Student: A tyrosine sits beside a glutamate on one helix of our target, a bacterial stress-response A/B barrel domain-containing protein.

The target sequence is: MMKEYIFLFALLLAGHNGFAQKATLAPGAIIHQVFFWLEHPDAMEDKAALKEGLETLNGISEVEMLVLGEPASTMVREVVVSDWDVSEIMFFGSVEDQDIYQNHPLHQAFIKEYGQLWNKVVVFDICVD

The starting minibinder, 74 residues long, is: MSEDEAFAEMLNRVFERGAERGFRRLIRALVRRVAREGDRFVVETEDGKVYRVRASELPPEARALLEELAREAR

Predicted complex (target, then binder):
């Protein structure tokens, strides 16, 4: 009886610690980093619309994670690029999964429906070591 | 997973991940035609593919949108 409770409690703790400390990407995974410059950067509605469209792309099964952002208020340095308006960070298990995402009809609909909101996009695709 | 199941799963995942604010606009852009056939929707996407999804497998908001689109096609 007491051993069963100790085992169950240890299992819960191991699960939490393992999850928090072992959330690393496997080699060959892709971090897809996209930075958007809006056509009208002061239009709050356009920024919100772009984020809403990007959030819908998170429904594509190959997207393992989506993080949206705006420029951080960190120290201003010459090497810091902070004149973009919206960032999209996506994780994929492989280049093949990213190709499936890029060709997915929902992604194509996103580009068609939302593409007029921005005038510049920069992409960095990172292959994880 | 079948193509039909994958499409239904995508619609469910959109609502589970909190992407509902863009849902109507983007799904309308994705979908060319919708028809209601019994307990299913027949959905044709803009790339010409056709999916058959059970209405009961969809979130209420997705089901309501597809019912709206099916009526507009008449």
């Amino acid at each position: 009886m007491m051993k069963e409770y100790i085992f169950l409690f240890a299992l819960l703790l191991a699960g939490h610690n393992g999850f928090a400390q072992k959330a690393t990407l496997a080699p060959g995974a892709i971090i897809h980093q996209v930075f958007f410059w809006l056509e009208h950067p002061d239009a709050m509605e356009d920024k919100a619309a772009l984020k809403e469209g990007l959030e819908t792309l998170n429904g594509i099964s190959e997207v393992e994670m989506l993080v949206l952002g705006e420029p951080a208020s960190t120290m201003v340095r010459e090497v810091v690029v902070s004149d973009w308006d919206v960032s999209e960070i996506m994780f994929f298990g492989s280049v093949e999964d990213q190709d499936i995402y890029q060709n997915h009809p929902l992604h194509q609909a996103f580009i068609k429906e939302y593409g007029q909101l921005w005038n510049k996009v920069v992409v960095f695709d990172i292959c994880v070591d | 997973m079948s193509e039909d199941e994958a499409f239904a799963e995508m619609l469910n995942r959109v609502f589970e991940r909190g992407a509902e604010r863009g849902f109507r606009r983007l799904i309308r852009a994705l979908v060319r035609r919708v028809a209601r056939e019994g307990d299913r929707f027949v959905v044709e996407t803009e790339d010409g593919k056709v999916y058959r999804v059970r209405a009961s497998e969809l979130p209420p908001e997705a089901r309501a949108l597809l019912e709206e689109l099916a009526r507009e096609a008449r």

How do we judge replacements in the binder?

Tutor: Each step is compared with the current lead, the best design so far. Your tyrosine is target Y114, and the starting binder has no reliable placement there or elsewhere. All structures and effects on binding here are computed, not measured.

Student: What does R25T do, in binder helix 2?

Tutor: Computed binding is about unchanged. Neither the long, charged arginine nor the short threonine gives a settled complex, so the start remains the lead.

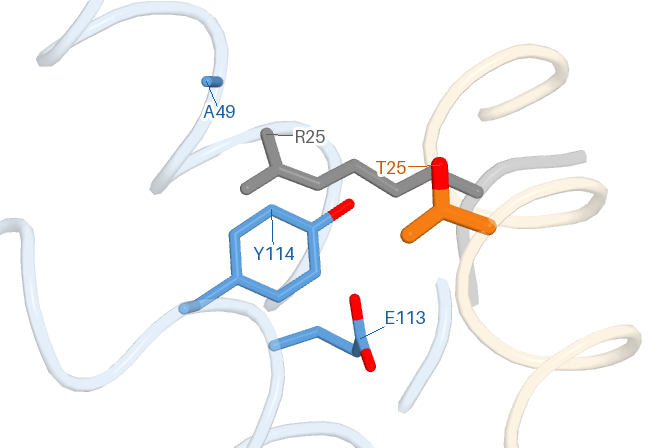
R25T near target E113 and Y114, with the old side chain gray, the new orange and target residues blue. Here and below, any dashes link polar atoms that lie close in one sampled model; only those that persist from model to model count as bonds in the text.

Student: And R17V+G18Q+A19Y?

Tutor: That is a poorer predicted binder. It removes a charge and adds bulk where helix 1 runs into a loop, but no dependable contacts explain the drop.

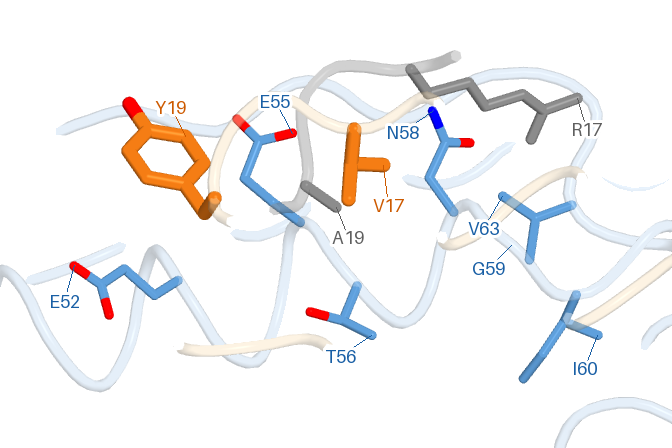
R17V+A19Y near target E55, T56 and N58.

Student: What about G22Y+L26N, in helix 2?

Tutor: Computed binding goes down. Asparagine suits a helix less well than leucine, which may contribute, though the binder's placement stays uncertain.

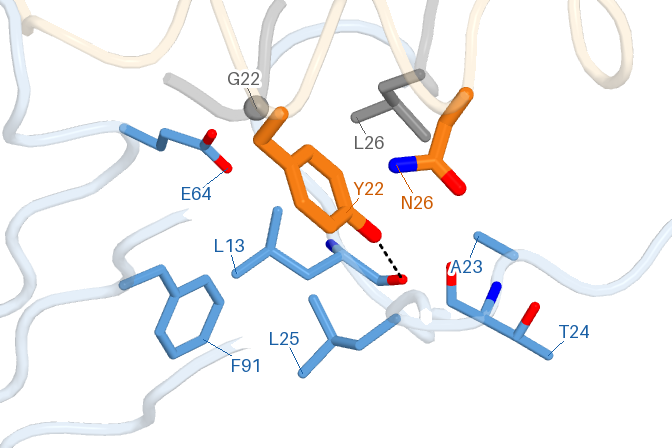
G22Y+L26N near target E64 and F91, with the old binder overlaid.

Student: How does V14L+L26A fare?

Tutor: It is predicted to bind more weakly. One hydrophobic side chain grows in helix 1 and another shrinks in helix 2, with no trustworthy interface to show which matters.

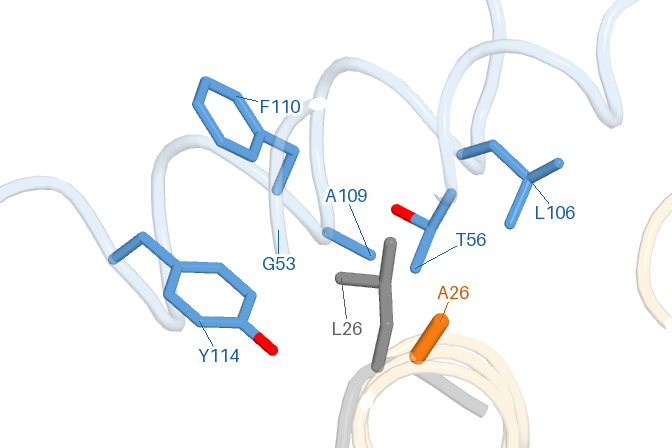
L26A near target T56, L106 and F110.

Student: And M10W+V14T, in helix 1?

Tutor: This variant is less likely to bind, by the model. It gains a large ring and a hydroxyl, but still lacks a clear placement, leaving the cause open.

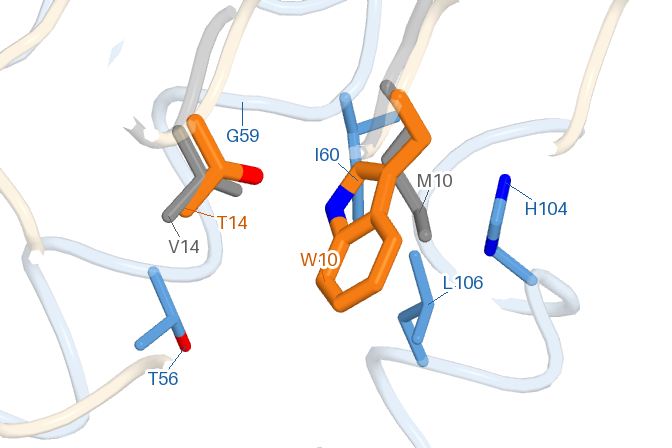
M10W+V14T near target T56, H104 and L106.

Student: What comes of R21H+G22Y?

Tutor: Computed binding falls. Both variants with tyrosine at position 22 of helix 2 do worse, but neither isolates it or offers reliable contacts.

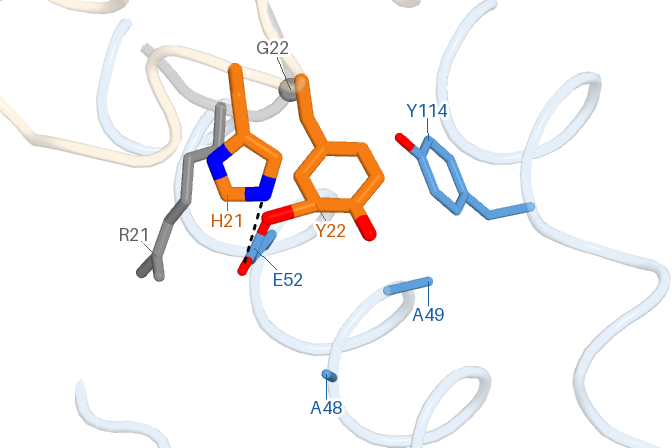
R21H+G22Y near target E52 and Y114, with the old binder overlaid.

Student: What does R25Y do?

Tutor: It is predicted to bind far more tightly and becomes the current lead. The binder now has a defined placement, with its Y25 against target E113 and Y114. The broad ring plausibly supplies a packing surface that threonine cannot.

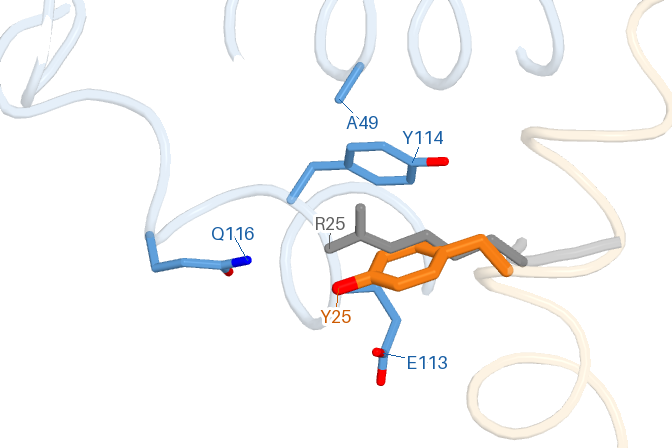
R25Y near target E113, Y114 and Q116.

Student: And G22A+Y25R+V31I?

Tutor: That makes a poorer predicted binder. Binder R25 keeps the tyrosine's neighbours, adding a salt bridge to target E113 and a hydrogen bond to its backbone. Binder A22 rests on target E52, whereas the glycine's backbone hydrogen-bonds to target Y114. Binder loop position 31 makes no lasting contact either way.

Elsewhere, binder V14 and A19 gain packing on target T56 and E52, respectively. However, binder M10 leaves target G59 and L106, and binder R13 loses its bond to the target V63 backbone. Those helix 1 losses may outweigh the gains.

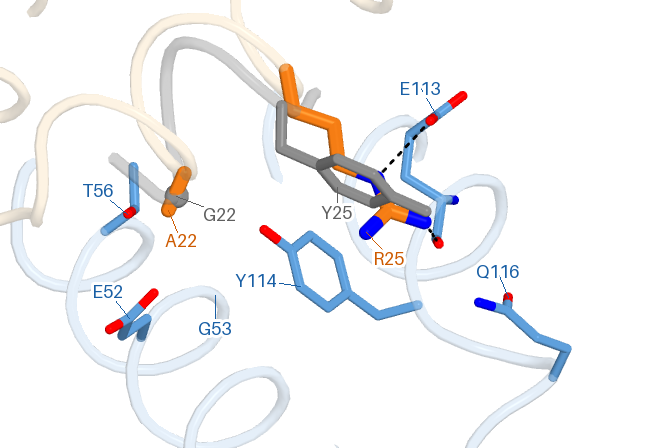
G22A+Y25R near target E52, E113 and Y114.

Student: What about M10F+A19G+Y25R?

Tutor: Computed binding goes up sharply, and all three carry forward. Binder F10 lies against target H104 and L106, where methionine meets G59 and L106; a rigid ring may fit that aromatic and aliphatic pair better. Binder R25 again makes its salt bridge and backbone hydrogen bond with target E113. Binder G19 gives up alanine's contacts with target E55 and T56, while binder V14 picks up T56.

Some hydrogen bonds disappear: binder R13's to the target N58 and V63 backbones, and binder G22's to target Y114. Since Y25R also appears in the previous step, it guarantees nothing, and no single replacement earns the credit.

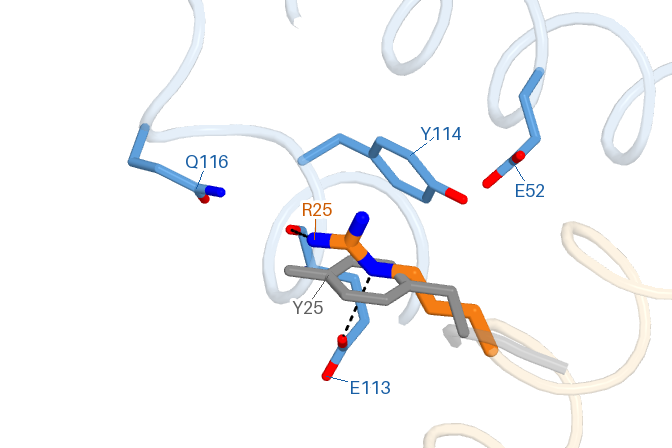
Y25R near target E113 and Y114.

Student: How does F10W+R13M+R25V compare?

Tutor: By the model, it is far less likely to bind. The placement becomes uncertain. The replacements alter the ring beside target H104 and remove arginines that bond to target G59 and E113, so several causes are possible.

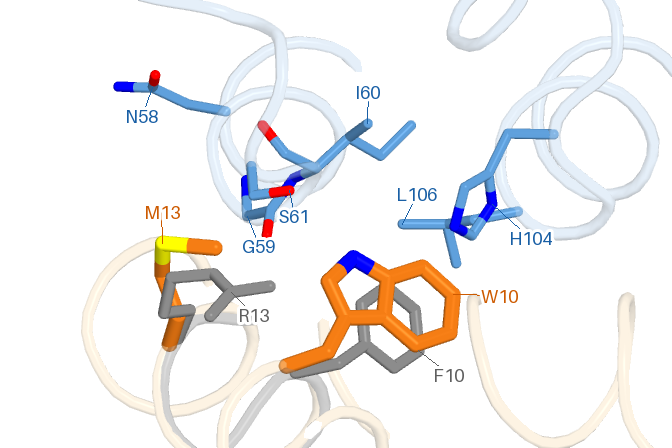
F10W+R13M overlaid near target G59, H104 and L106.

Student: And R13L alone?

Tutor: It is predicted to bind much more weakly, with no settled complex. In the current lead, R13 on helix 1 lies against target G59 and S61 and hydrogen-bonds to the G59 backbone. Leucine's side chain cannot donate that bond, which probably matters.

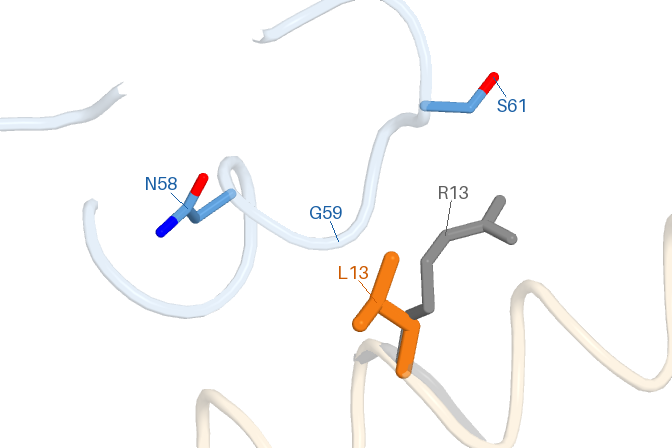
R13L overlaid near target G59 and S61.

Student: What does L26Q do?

Tutor: Computed binding drops steeply, and the placement is lost. Binder L26 nestles among target T56, L106, A109, F110, E113 and Y114. Burying glutamine's polar amide in that largely hydrophobic patch is presumably costly.

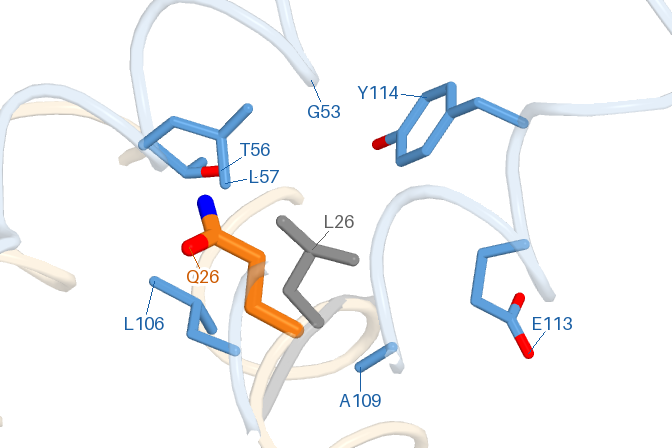
L26Q overlaid near target T56, L106 and Y114.

Student: What about R13E?

Tutor: It is a far poorer predicted binder. Glutamate still touches target G59, but loses the hydrogen bond and the contact with target S61. Like leucine, it has no side-chain donor for a backbone carbonyl, suggesting that touching is not enough.

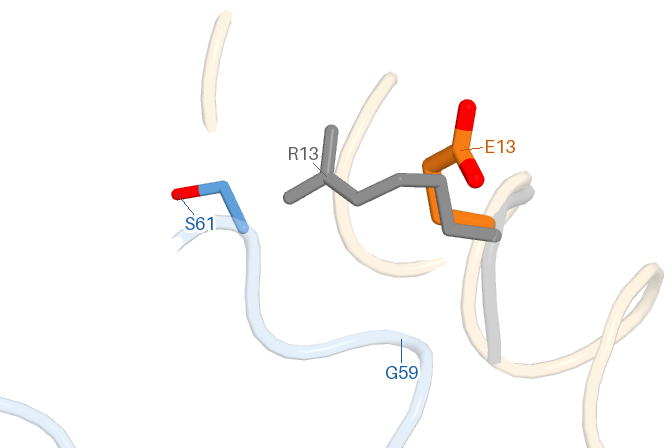
R13E near target G59 and S61.

Student: And R13L+G18H+R21N?

Tutor: Predicted binding is much weaker, without a reliable interface. R13L is already damaging alone. The others remove binder R21's salt bridge and packing with target E52, and enlarge binder G18, which only grazes target E55 and T56. Their share is unknown.

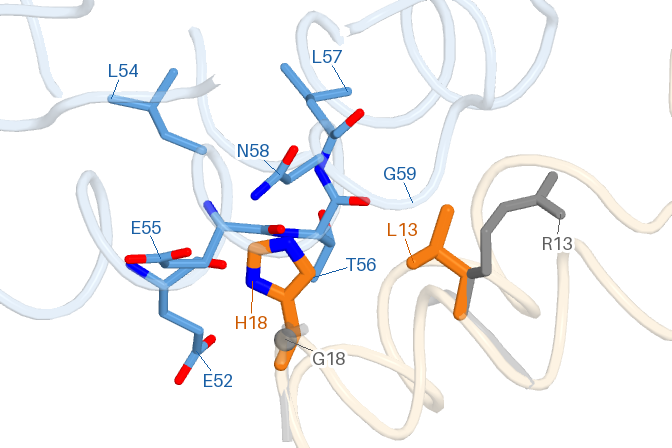
R13L+G18H overlaid near target E55, T56 and G59.

Student: How about R17P+L26Y+L30F?

Tutor: The model makes this far less likely to bind and cannot place it firmly. Proline removes the side chain through which binder R17 hydrogen-bonds to target N58, and may distort helix 1. The rings may crowd the space around binder L26 and the spot where binder L30 meets target P105 and L106.

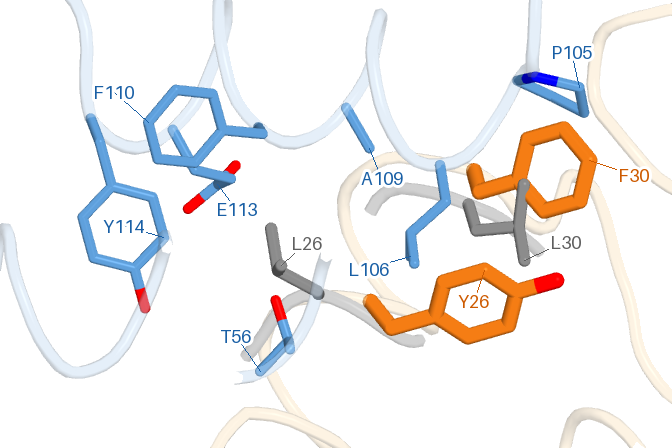
L26Y+L30F overlaid near target P105, L106 and F110.

Student: What happens with G22A+T45V?

Tutor: This is predicted to bind more tightly and becomes the current lead. Binder G22 only brushes target E52, T56 and Y114, while alanine packs against E52 and generally steadies a helix. On binder strand 2, valine meets target P105, where threonine has no steady contact; swapping a hydroxyl for a methyl should suit proline's nonpolar ring.

Binder F10 also gains target G59, while binder R13 and R21 lose packing on target S61 and E52, respectively. Either replacement, or both, could account for the improvement.

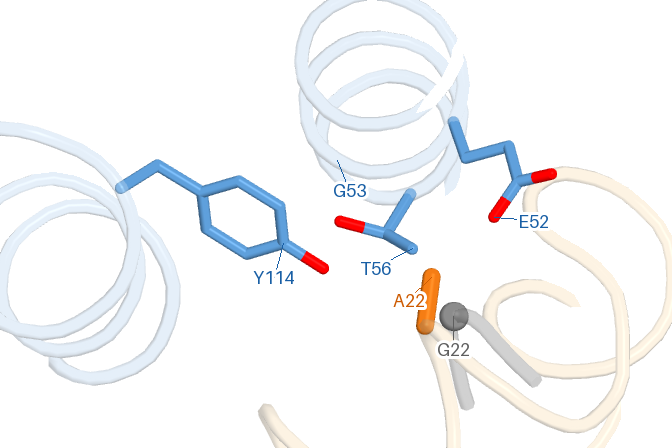
G22A near target E52, T56 and Y114.

Student: And G18L?

Tutor: Computed binding goes far down, leaving no dependable placement. Binder G18 skims target E52, E55 and T56, so there may be no room for leucine. Glycine may also help the chain turn out of helix 1.

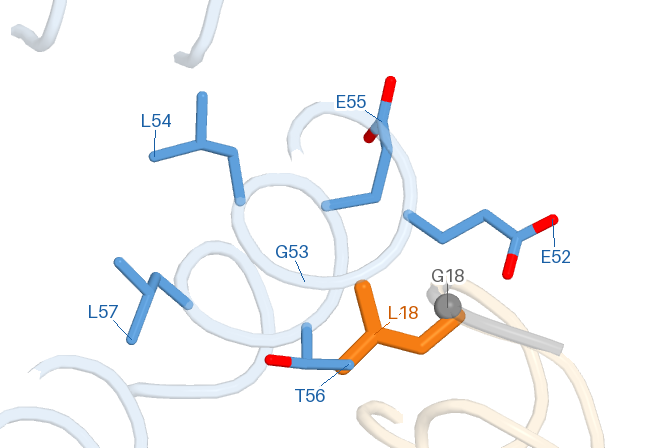
G18L overlaid near target E52, E55 and T56.

Student: What does F10M+L30F give?

Tutor: A much poorer predicted binder. Binder F10 packs against target G59, H104 and L106, whereas methionine merely brushes the first two. Binder F30 keeps leucine's contacts with target P105 and L106 and adds H104. Looser packing at position 10 or crowding from position 30 could be responsible.

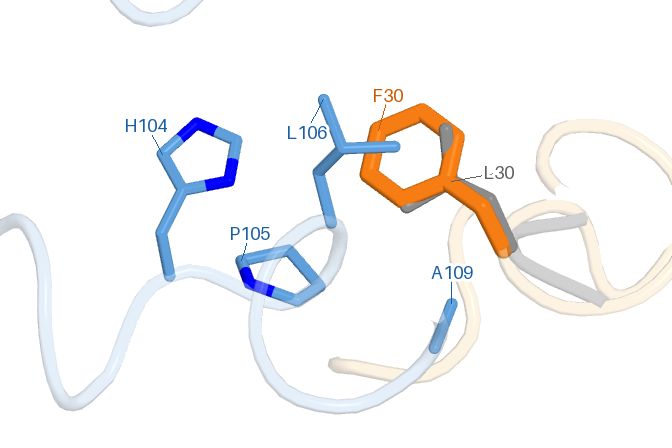
L30F near target H104, P105 and L106.

Student: And F10A+V14I+I27L?

Tutor: It is predicted to bind far more weakly, and its position becomes unclear. Losing the binder's F10 ring is a plausible cause, though isoleucine may also crowd target T56, where binder V14 rests. Binder I27 has no lasting target contact to lose.

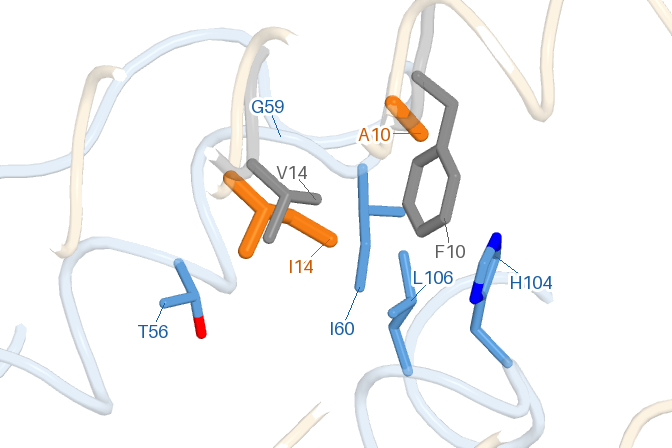
F10A+V14I near target T56, H104 and L106.

Student: Which design is best overall?

Tutor: The one carrying M10F+A19G+G22A+T45V, with arginine restored at position 25. It is a far better predicted binder than the start, with a confidently modelled interface.

Its sequence is: MSEDEAFAEFLNRVFERGGERAFRRLIRALVRRVAREGDRFVVEVEDGKVYRVRASELPPEARALLEELAREAR

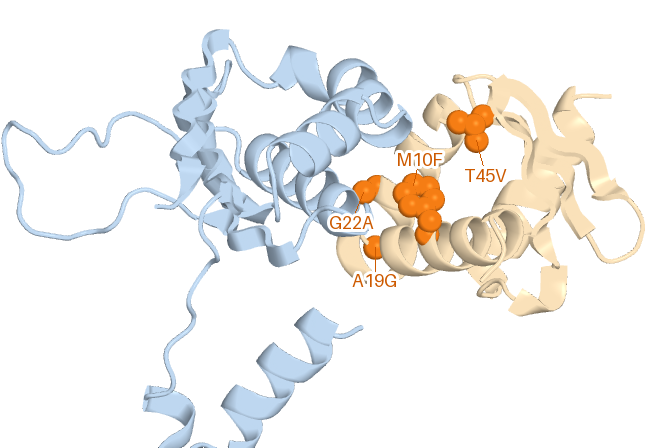
The final complex, with the target pale blue, the binder pale orange and side chains differing from the start as orange spheres.

Student: So what does this target want from a binder?

Tutor: The predictions favor a hydrophobic centre: leucine at binder 26 in the patch around target L106, F110 and Y114, and phenylalanine at binder 10 against target G59, H104 and L106. Modest nonpolar side chains surround them, with binder V14 on target T56, binder A22 on target E52, binder A29 on target A109 and E113, and binder L30 and V45 on target P105.

Around that centre they favor arginines. Binder R13, bonding to the target G59 backbone, has the clearest support. Binder R17 bonds to target N58, while binder R21 and R25 pair with target E52 and E113, although tyrosine at 25 does far better than arginine in the starting background.

In the binder, the predictions argue against leucine or glutamate at 13, a polar side chain at 26 and bulk at 18. Shrinking F10 or putting rings at 26 and 30 also looks unfavorable, though that evidence comes only from combined replacements.